# Designing a nanobody against acyl carrier protein

The target is acyl carrier protein: MIDRIRTLLSGHPMIPLDFSALSDDANLYDAGLTSFASVQMMLALEEEFDIEFPEAMLTRRTFASLANIADAVTQITRKAA

The starting nanobody, numbered sequentially along its chain: QVQLQESGGGLVQAGGSLRLSCAASGSIFGADFMGWYRQAPGKQRELVAVIDSRSEIYADSVKGRFTISRDNAKNTVYLQMDSLRPEDTAVYYCNAAIVDDKIKLYWGQGTQVTVSS

Co-folded model of the target and the binder:
Amino acid sequence: MIDRIRTLLSGHPMIPLDFSALSDDANLYDAGLTSFASVQMMLALEEEFDIEFPEAMLTRRTFASLANIADAVTQITRKAA
Amino acid sequence: QVQLQESGGGLVQAGGSLRLSCAASGSIFGADFMGWYRQAPGKQRELVAVIDSRSEIYADSVKGRFTISRDNAKNTVYLQMDSLRPEDTAVYYCNAAIVDDKIKLYWGQGTQVTVSS
């Protein structure tokens, strides 16, 4: 899951972080993730995994690391199944 | 609640120009960014342009042809579309985002832009 997310986000032109250099638990906001980029990341994830993040998950903490993102996406996709 | 009201869409010949407007109301004053997305029939919604307090970002397909601007006094964002092509035909959606401890996204109803050859 995390590897797929890392690949998706590394290719996104509007998210100017080097995800290949970041650890799974690295805080993305400390690495320079902007408010704009976090929204673009959320939208890219929704499209890639054909999901819709619940309102309760739309927090900075959810998108604070690749591990947090993977946990959220996994939780959403398992409930859909 | 928050409303985004698009206007300025319509039918135009290729090579022509249109100016879209999006007026925001309610608590959207002070949005971190506002922008435009578009969705053509049978395609996924794509980013066209976004503006925040410091910068303007454009999709590669519209660079040099579209200009986004923002009037904070009117709480309105504009998209000037020049040198229009048939492939620019889509529903154009205004978007605004407020990002603090939560992420709040607001979307307009969309305005149709049709570019005829």

All structures and outcomes here come from computation, not from experiment.

## Round 1: D100W/D101S

D100W/D101S is predicted to impair binding. In the binder's CDR3 loop, Asp100 grazes target Arg60, and Asp101 forms a backbone-to-backbone hydrogen bond with it. The variant has no reliable modelled pose, so its contacts are unknown. The starting design remains the template, the best design so far, on which each round builds.

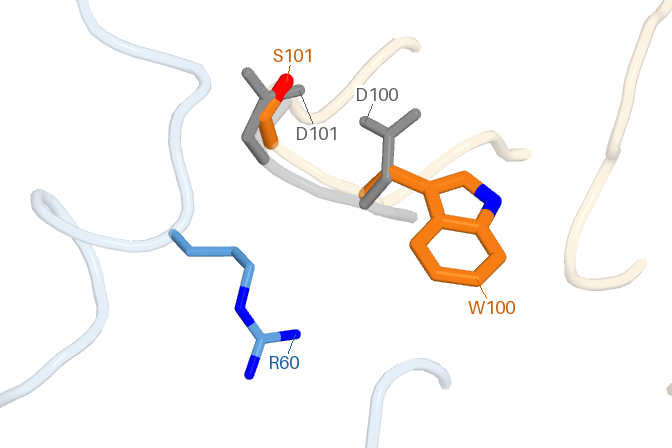
D100W/D101S beside target Arg60, with old side chains in gray, new ones in orange and the target in blue. Here and below, any dashes link polar atoms that lie close in one sampled model; the text follows the consensus of the predictions, so the two can differ.

## Round 2: Y58G/K102H

Y58G/K102H leaves predicted binding about the same. CDR2 position 58 only brushes target Met14, with or without its ring. In CDR3, Lys102 skims target Leu58 and Thr59, whereas histidine rests against Thr59. The closer contact brings no net gain, and the template stays.

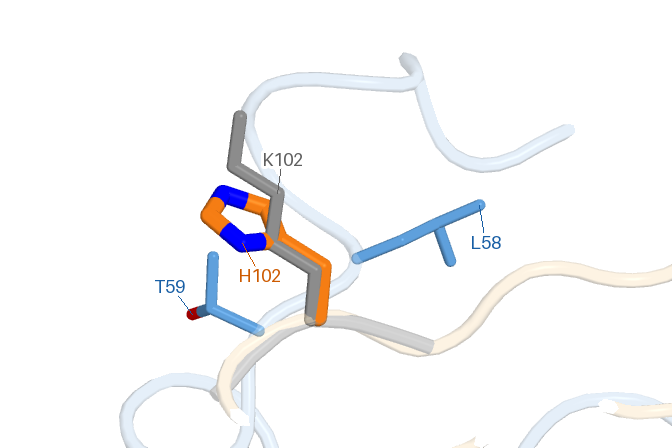
K102H beside target Leu58 and Thr59.

## Round 3: F33L/V50H/D100E

F33L/V50H/D100E ranks better and becomes the template. In CDR1, Phe33 lies against target Phe36 and Val39, while the smaller leucine meets Ser35 and Phe36. His50 in CDR2 keeps valine's contact with target Phe36, and position 100 still grazes target Arg60. Leucine and a histidine ring may fit better around Phe36, but no single replacement can be credited.

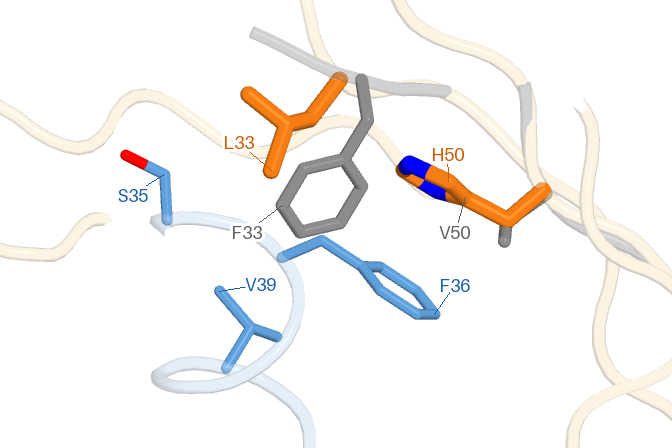
F33L/V50H with target Ser35, Phe36 and Val39.

## Round 4: H50Y/Y58S

With H50Y/Y58S, predicted binding is weaker, so neither replacement is kept. Tyr50 still meets target Phe36, and position 58 stays marginal at target Met14. Elsewhere, binder Leu33 loses target Ser35, and framework Gln44 loses the template's hydrogen bond to target Glu47. The larger ring may nudge the binder out of position.

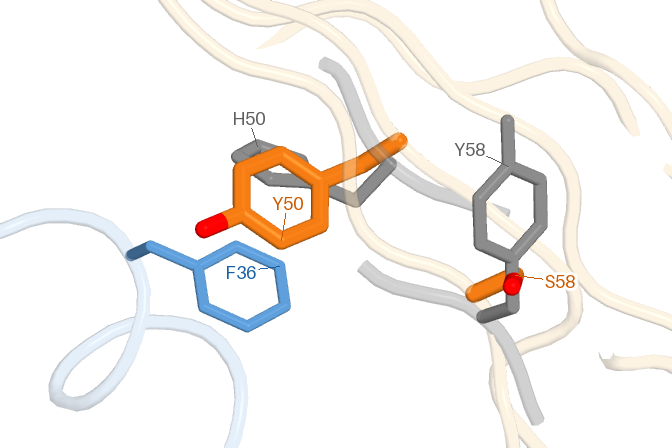
H50Y/Y58S with target Phe36.

## Round 5: Y58F/L105V

Y58F/L105V ranks about level with the template, which is retained. Phe58 brushes target Met14 as tyrosine does. In CDR3, Leu105 covers the target's hydrophobic Val39, Met42 and Leu43, while the shorter valine reaches only Met42. Full coverage of this patch appears dispensable.

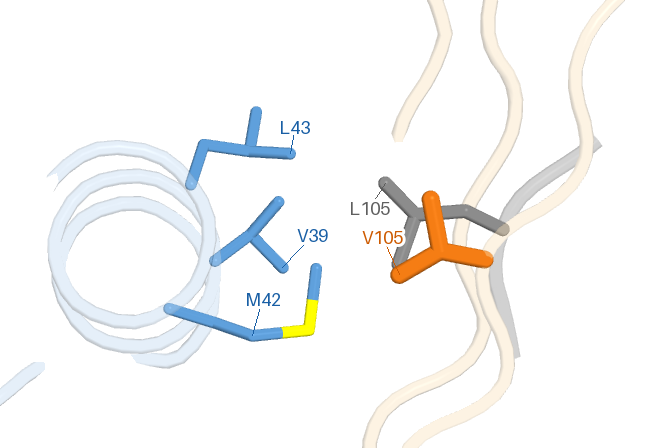
L105V with target Val39, Met42 and Leu43.

## Round 6: E100F/L105A

E100F/L105A is predicted to destabilize the complex greatly and is dropped. The template's Glu100 grazes target Arg60 and its Leu105 covers the hydrophobic patch, but the variant cannot be placed reliably. Alanine may be too small for the patch, or an aromatic ring may not suit position 100.

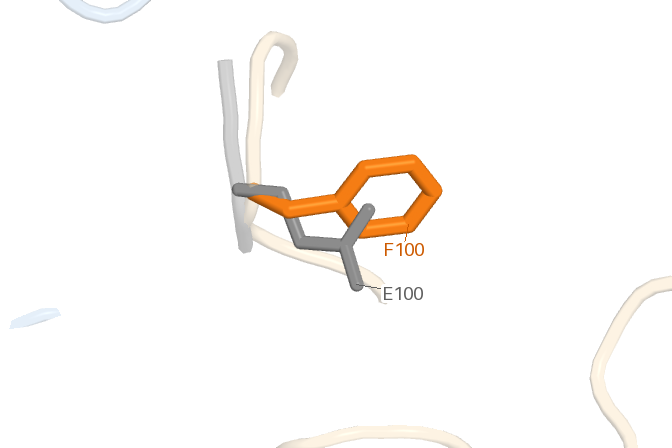
E100F, with no target residue close enough to draw.

## Round 7: I103L/L105I

I103L/L105I ranks far worse, leaving the template unchanged. Ile103 in CDR3 shares a backbone hydrogen bond with target Leu58 and nestles against Leu58, Thr59 and Phe63, while binder Leu105 covers the patch around target Met42. No dependable pose emerges for the variant. Both replacements preserve size and hydrophobicity, which suggests that branching matters at one or both sites.

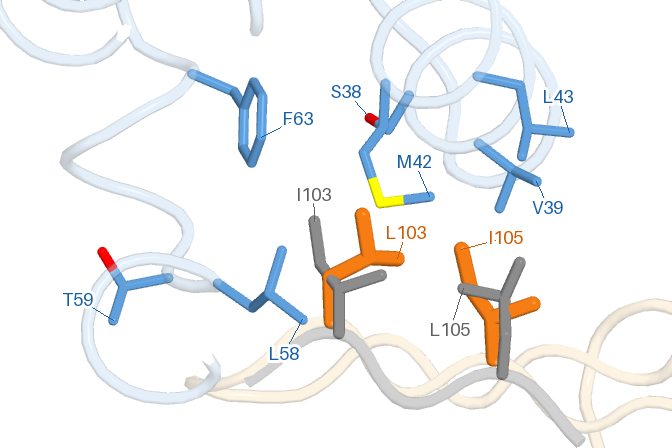
I103L/L105I with target Ser38, Val39, Met42, Leu43, Leu58, Thr59 and Phe63.

## Round 8: D52T/I57V/A97Y

Predicted binding is much weaker with D52T/I57V/A97Y, which is discarded. In the template's CDR2, Ile57 contacts target Met14 and Phe36, and Asp52 skims Phe36. Ala97 in CDR3 just reaches target Val39. Tyrosine might crowd that spot, but without a trustworthy pose the cause stays open.

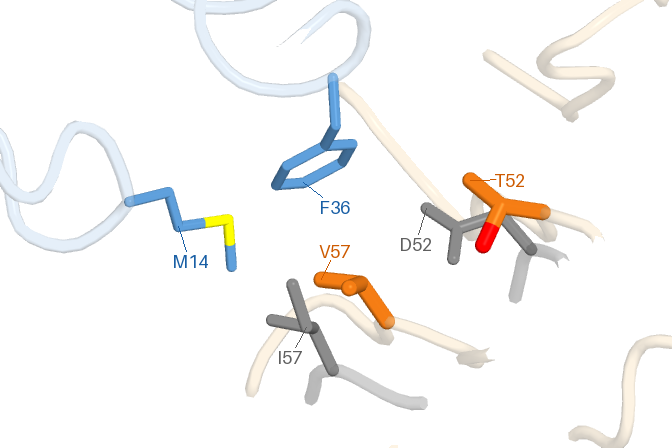
D52T/I57V with target Met14 and Phe36.

## Round 9: E100T/L105M

E100T/L105M makes little difference to predicted binding and is not adopted. Thr100 grazes target Arg60 as glutamate does, so a negative charge seems unnecessary there. Met105, flexible and hydrophobic, preserves leucine's contacts with target Val39, Met42 and Leu43.

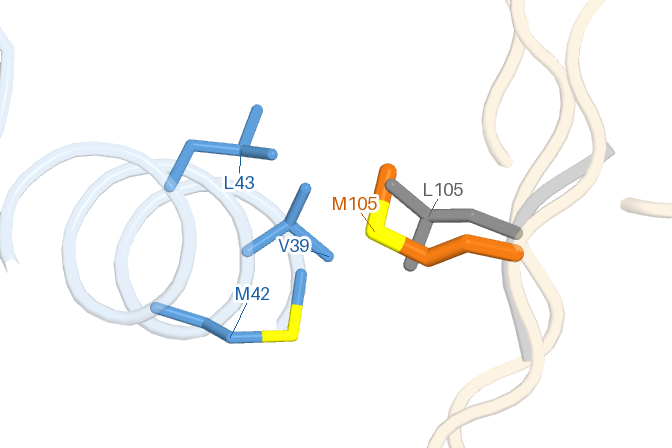
L105M with target Val39, Met42 and Leu43.

## Round 10: F29E/A59P/D101E

F29E/A59P/D101E is predicted to improve binding, and all three replacements enter the template. CDR1 position 29 has no lasting target contact before or after, and CDR2 position 59 still only brushes target Met14. Glu101 retains the bond to target Arg60, which uses backbone atoms alone. These contacts do not explain the gain.

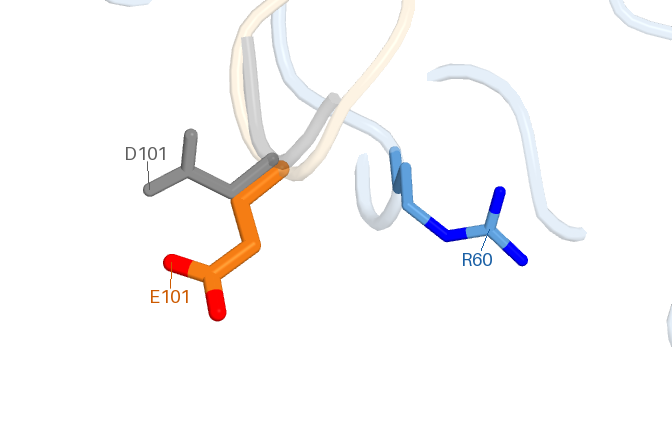
D101E beside target Arg60.

## Round 11: I57K/V99Y

I57K/V99Y is predicted to stabilize the complex and is carried forward. In CDR3, Val99 meets only target Ser35. Tyrosine reaches target Tyr29, Ser35, Ser38, Val39 and Arg60, and hydrogen-bonds to Tyr29 and Ser38. Meanwhile, binder Lys57 keeps target Phe36 but gives up Met14, and binder Leu105 loses target Val39. A broad ring with a polar tip plausibly suits this mixed surface well enough to outweigh those losses.

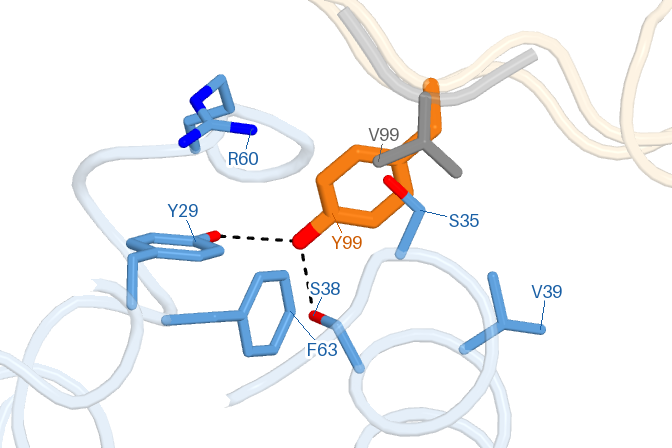
V99Y among target Tyr29, Ser35, Ser38, Val39, Arg60 and Phe63.

## Round 12: D52Y/R54T

D52Y/R54T is predicted to impair binding severely, so the template stands. In CDR2, Asp52 and Arg54 make only glancing contact with target Phe36 and Thr34, respectively. The variant has no credible pose, and such light contacts do not account for so large a loss.

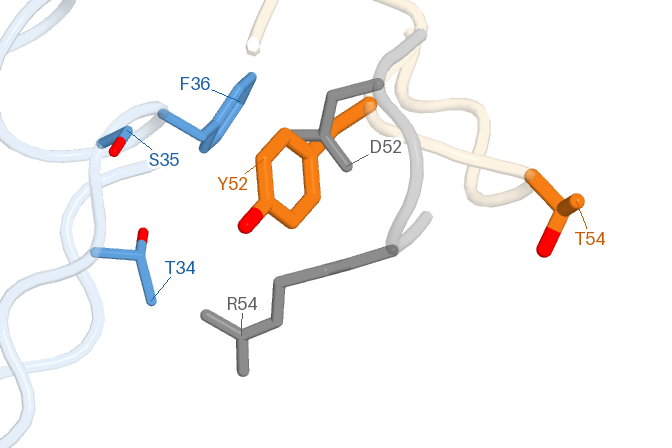
D52Y/R54T with target Thr34, Ser35 and Phe36.

## Round 13: L33F/Y99V

L33F/Y99V restores two starting residues and ranks far worse. Phe33 adds target Val39 to leucine's contacts, and binder Leu105 also regains Val39. Val99, however, holds only target Ser35, losing tyrosine's hydrogen bonds and wider packing. That loss is the likelier cause, and the template keeps Leu33 and Tyr99.

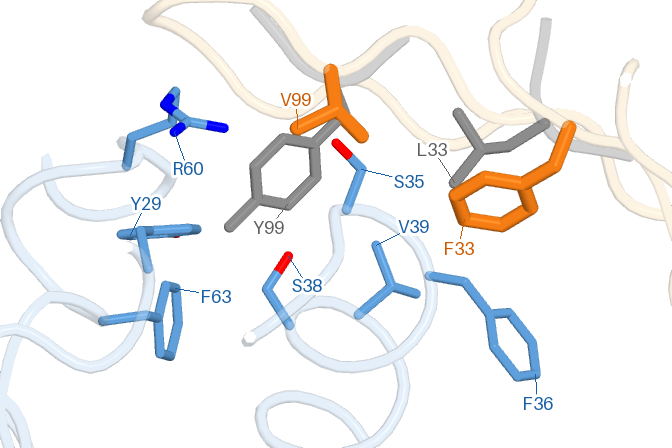
L33F/Y99V with target Tyr29, Ser35, Phe36, Ser38, Val39, Arg60 and Phe63.

## Round 14: A31I/D32N

With A31I/D32N, predicted binding is stronger, and the pair joins the template. Neither CDR1 position makes a persistent target contact before or after. An indirect effect on loop shape or charge is possible, but the contacts offer no explanation.

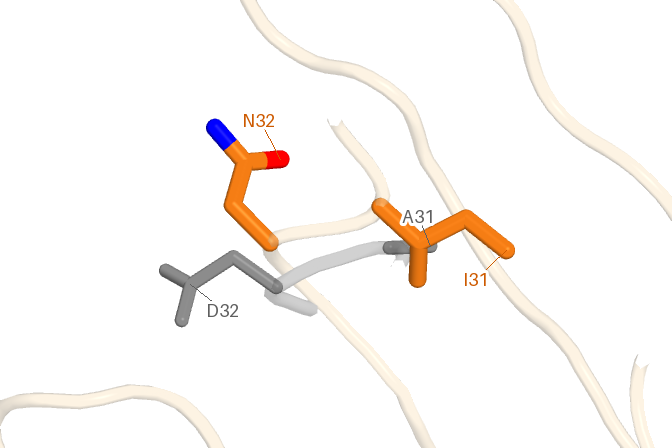
A31I/D32N, with no target residue near enough to show.

## Round 15: H50V/E101D/K102E

H50V/E101D/K102E is predicted to destabilize the complex markedly and is set aside. Each position keeps its target partners: Val50 meets Phe36, Asp101 bonds to the Arg60 backbone, and Glu102 skims Leu58 and Thr59. However, binder Leu33 trades target Ser35 for Phe36, and binder Gln44 loses its hydrogen bond to target Glu47. The cost may come from a shift in how the binder sits.

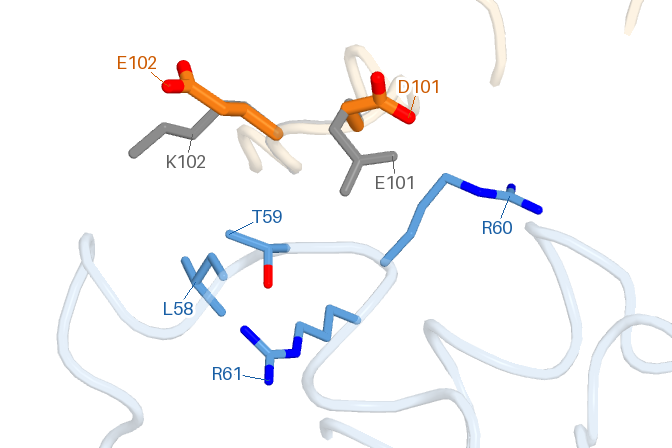
E101D/K102E with target Leu58, Thr59, Arg60 and Arg61.

## Round 16: H50V/P59A/Y99V

Predicted binding is far weaker with H50V/P59A/Y99V, and the template is kept. Val50 still meets target Phe36, and Ala59 still brushes target Met14. Binder Leu33 gains target Phe36, while binder Ile103 loses target Thr59. Val99 again retains only target Ser35, which supports a major role for tyrosine without isolating it.

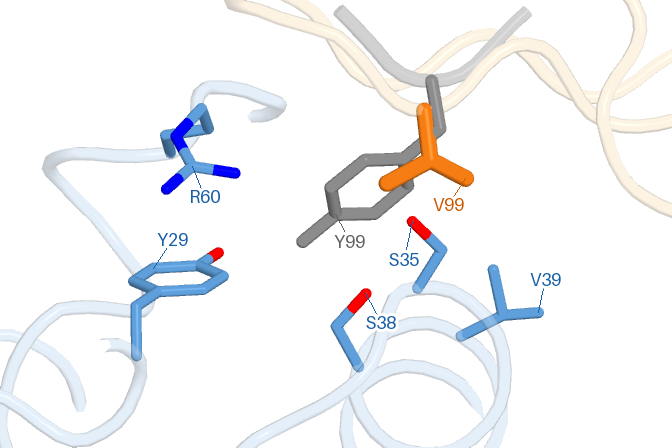
Y99V with target Tyr29, Ser35, Ser38, Val39 and Arg60.

## Round 17: P59Y/E100W

P59Y/E100W ranks far worse and is not kept. Binder Pro59 and Glu100 lightly touch target Met14 and Arg60, respectively, and the variant cannot be positioned with confidence. Every aromatic tried at position 100 coincides with an unreliable pose, so bulk there may disturb CDR3, although another replacement is always present.

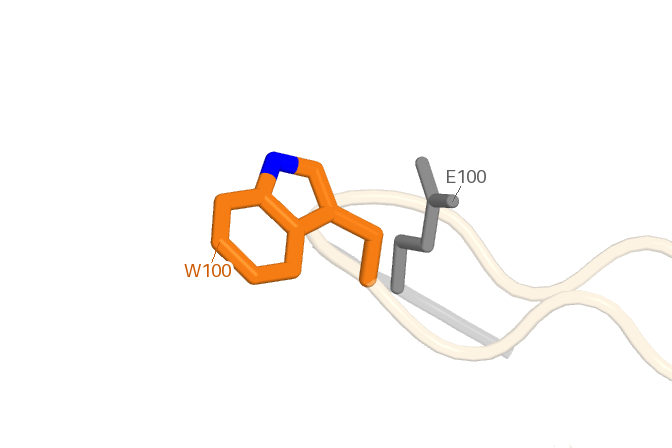
E100W, with no target residue within drawing range.

## The final design

The best design is the template from round 14: QVQLQESGGGLVQAGGSLRLSCAASGSIEGINLMGWYRQAPGKQRELVAHIDSRSEKYPDSVKGRFTISRDNAKNTVYLQMDSLRPEDTAVYYCNAAIYEEKIKLYWGQGTQVTVSS

It carries F29E/A31I/D32N/F33L/V50H/I57K/A59P/V99Y/D100E/D101E, ranks far better than the start and has a confidently predicted interface.

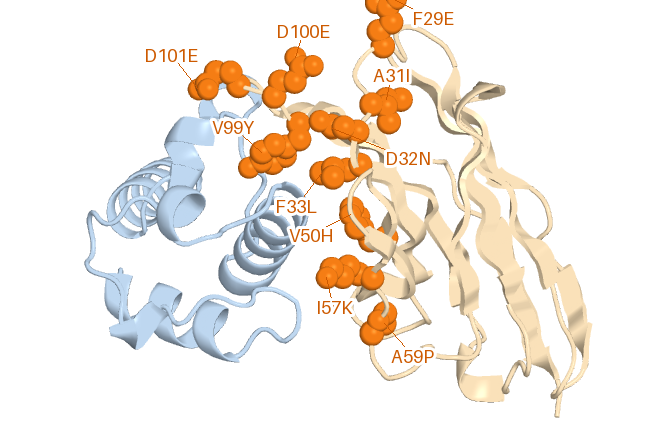
The final complex, with the target pale blue, the binder pale orange and side chains that differ from the start as orange spheres.

## What this target wants from a binder

The predictions favor tyrosine at binder position 99, where it packs broadly and hydrogen-bonds to target Tyr29 and Ser38. Further along CDR3, Glu101 and Ile103 pair with the backbone of target Arg60 and Leu58, and the hydrophobic Ile103 also meets target Phe63. Position 105, facing target Met42, accommodates leucine, valine or methionine.

On the neighbouring target helix, the favored arrangement sets binder Leu33 against Ser35 and surrounds Phe36 with binder Leu47, His50 and Lys57. The framework contributes too: Tyr37 and Gln44 hydrogen-bond to target Gln40 and Glu47, and the aromatic Tyr37 and Trp107 cover target Leu43.

The predictions disfavor designs with valine restored at 99, aromatics at 100, valine or tyrosine in place of His50, replacements of Asp52, alanine at 105, or the I103L/L105I pair. Each warning rests on replacements made together, so the share of any one residue remains an inference.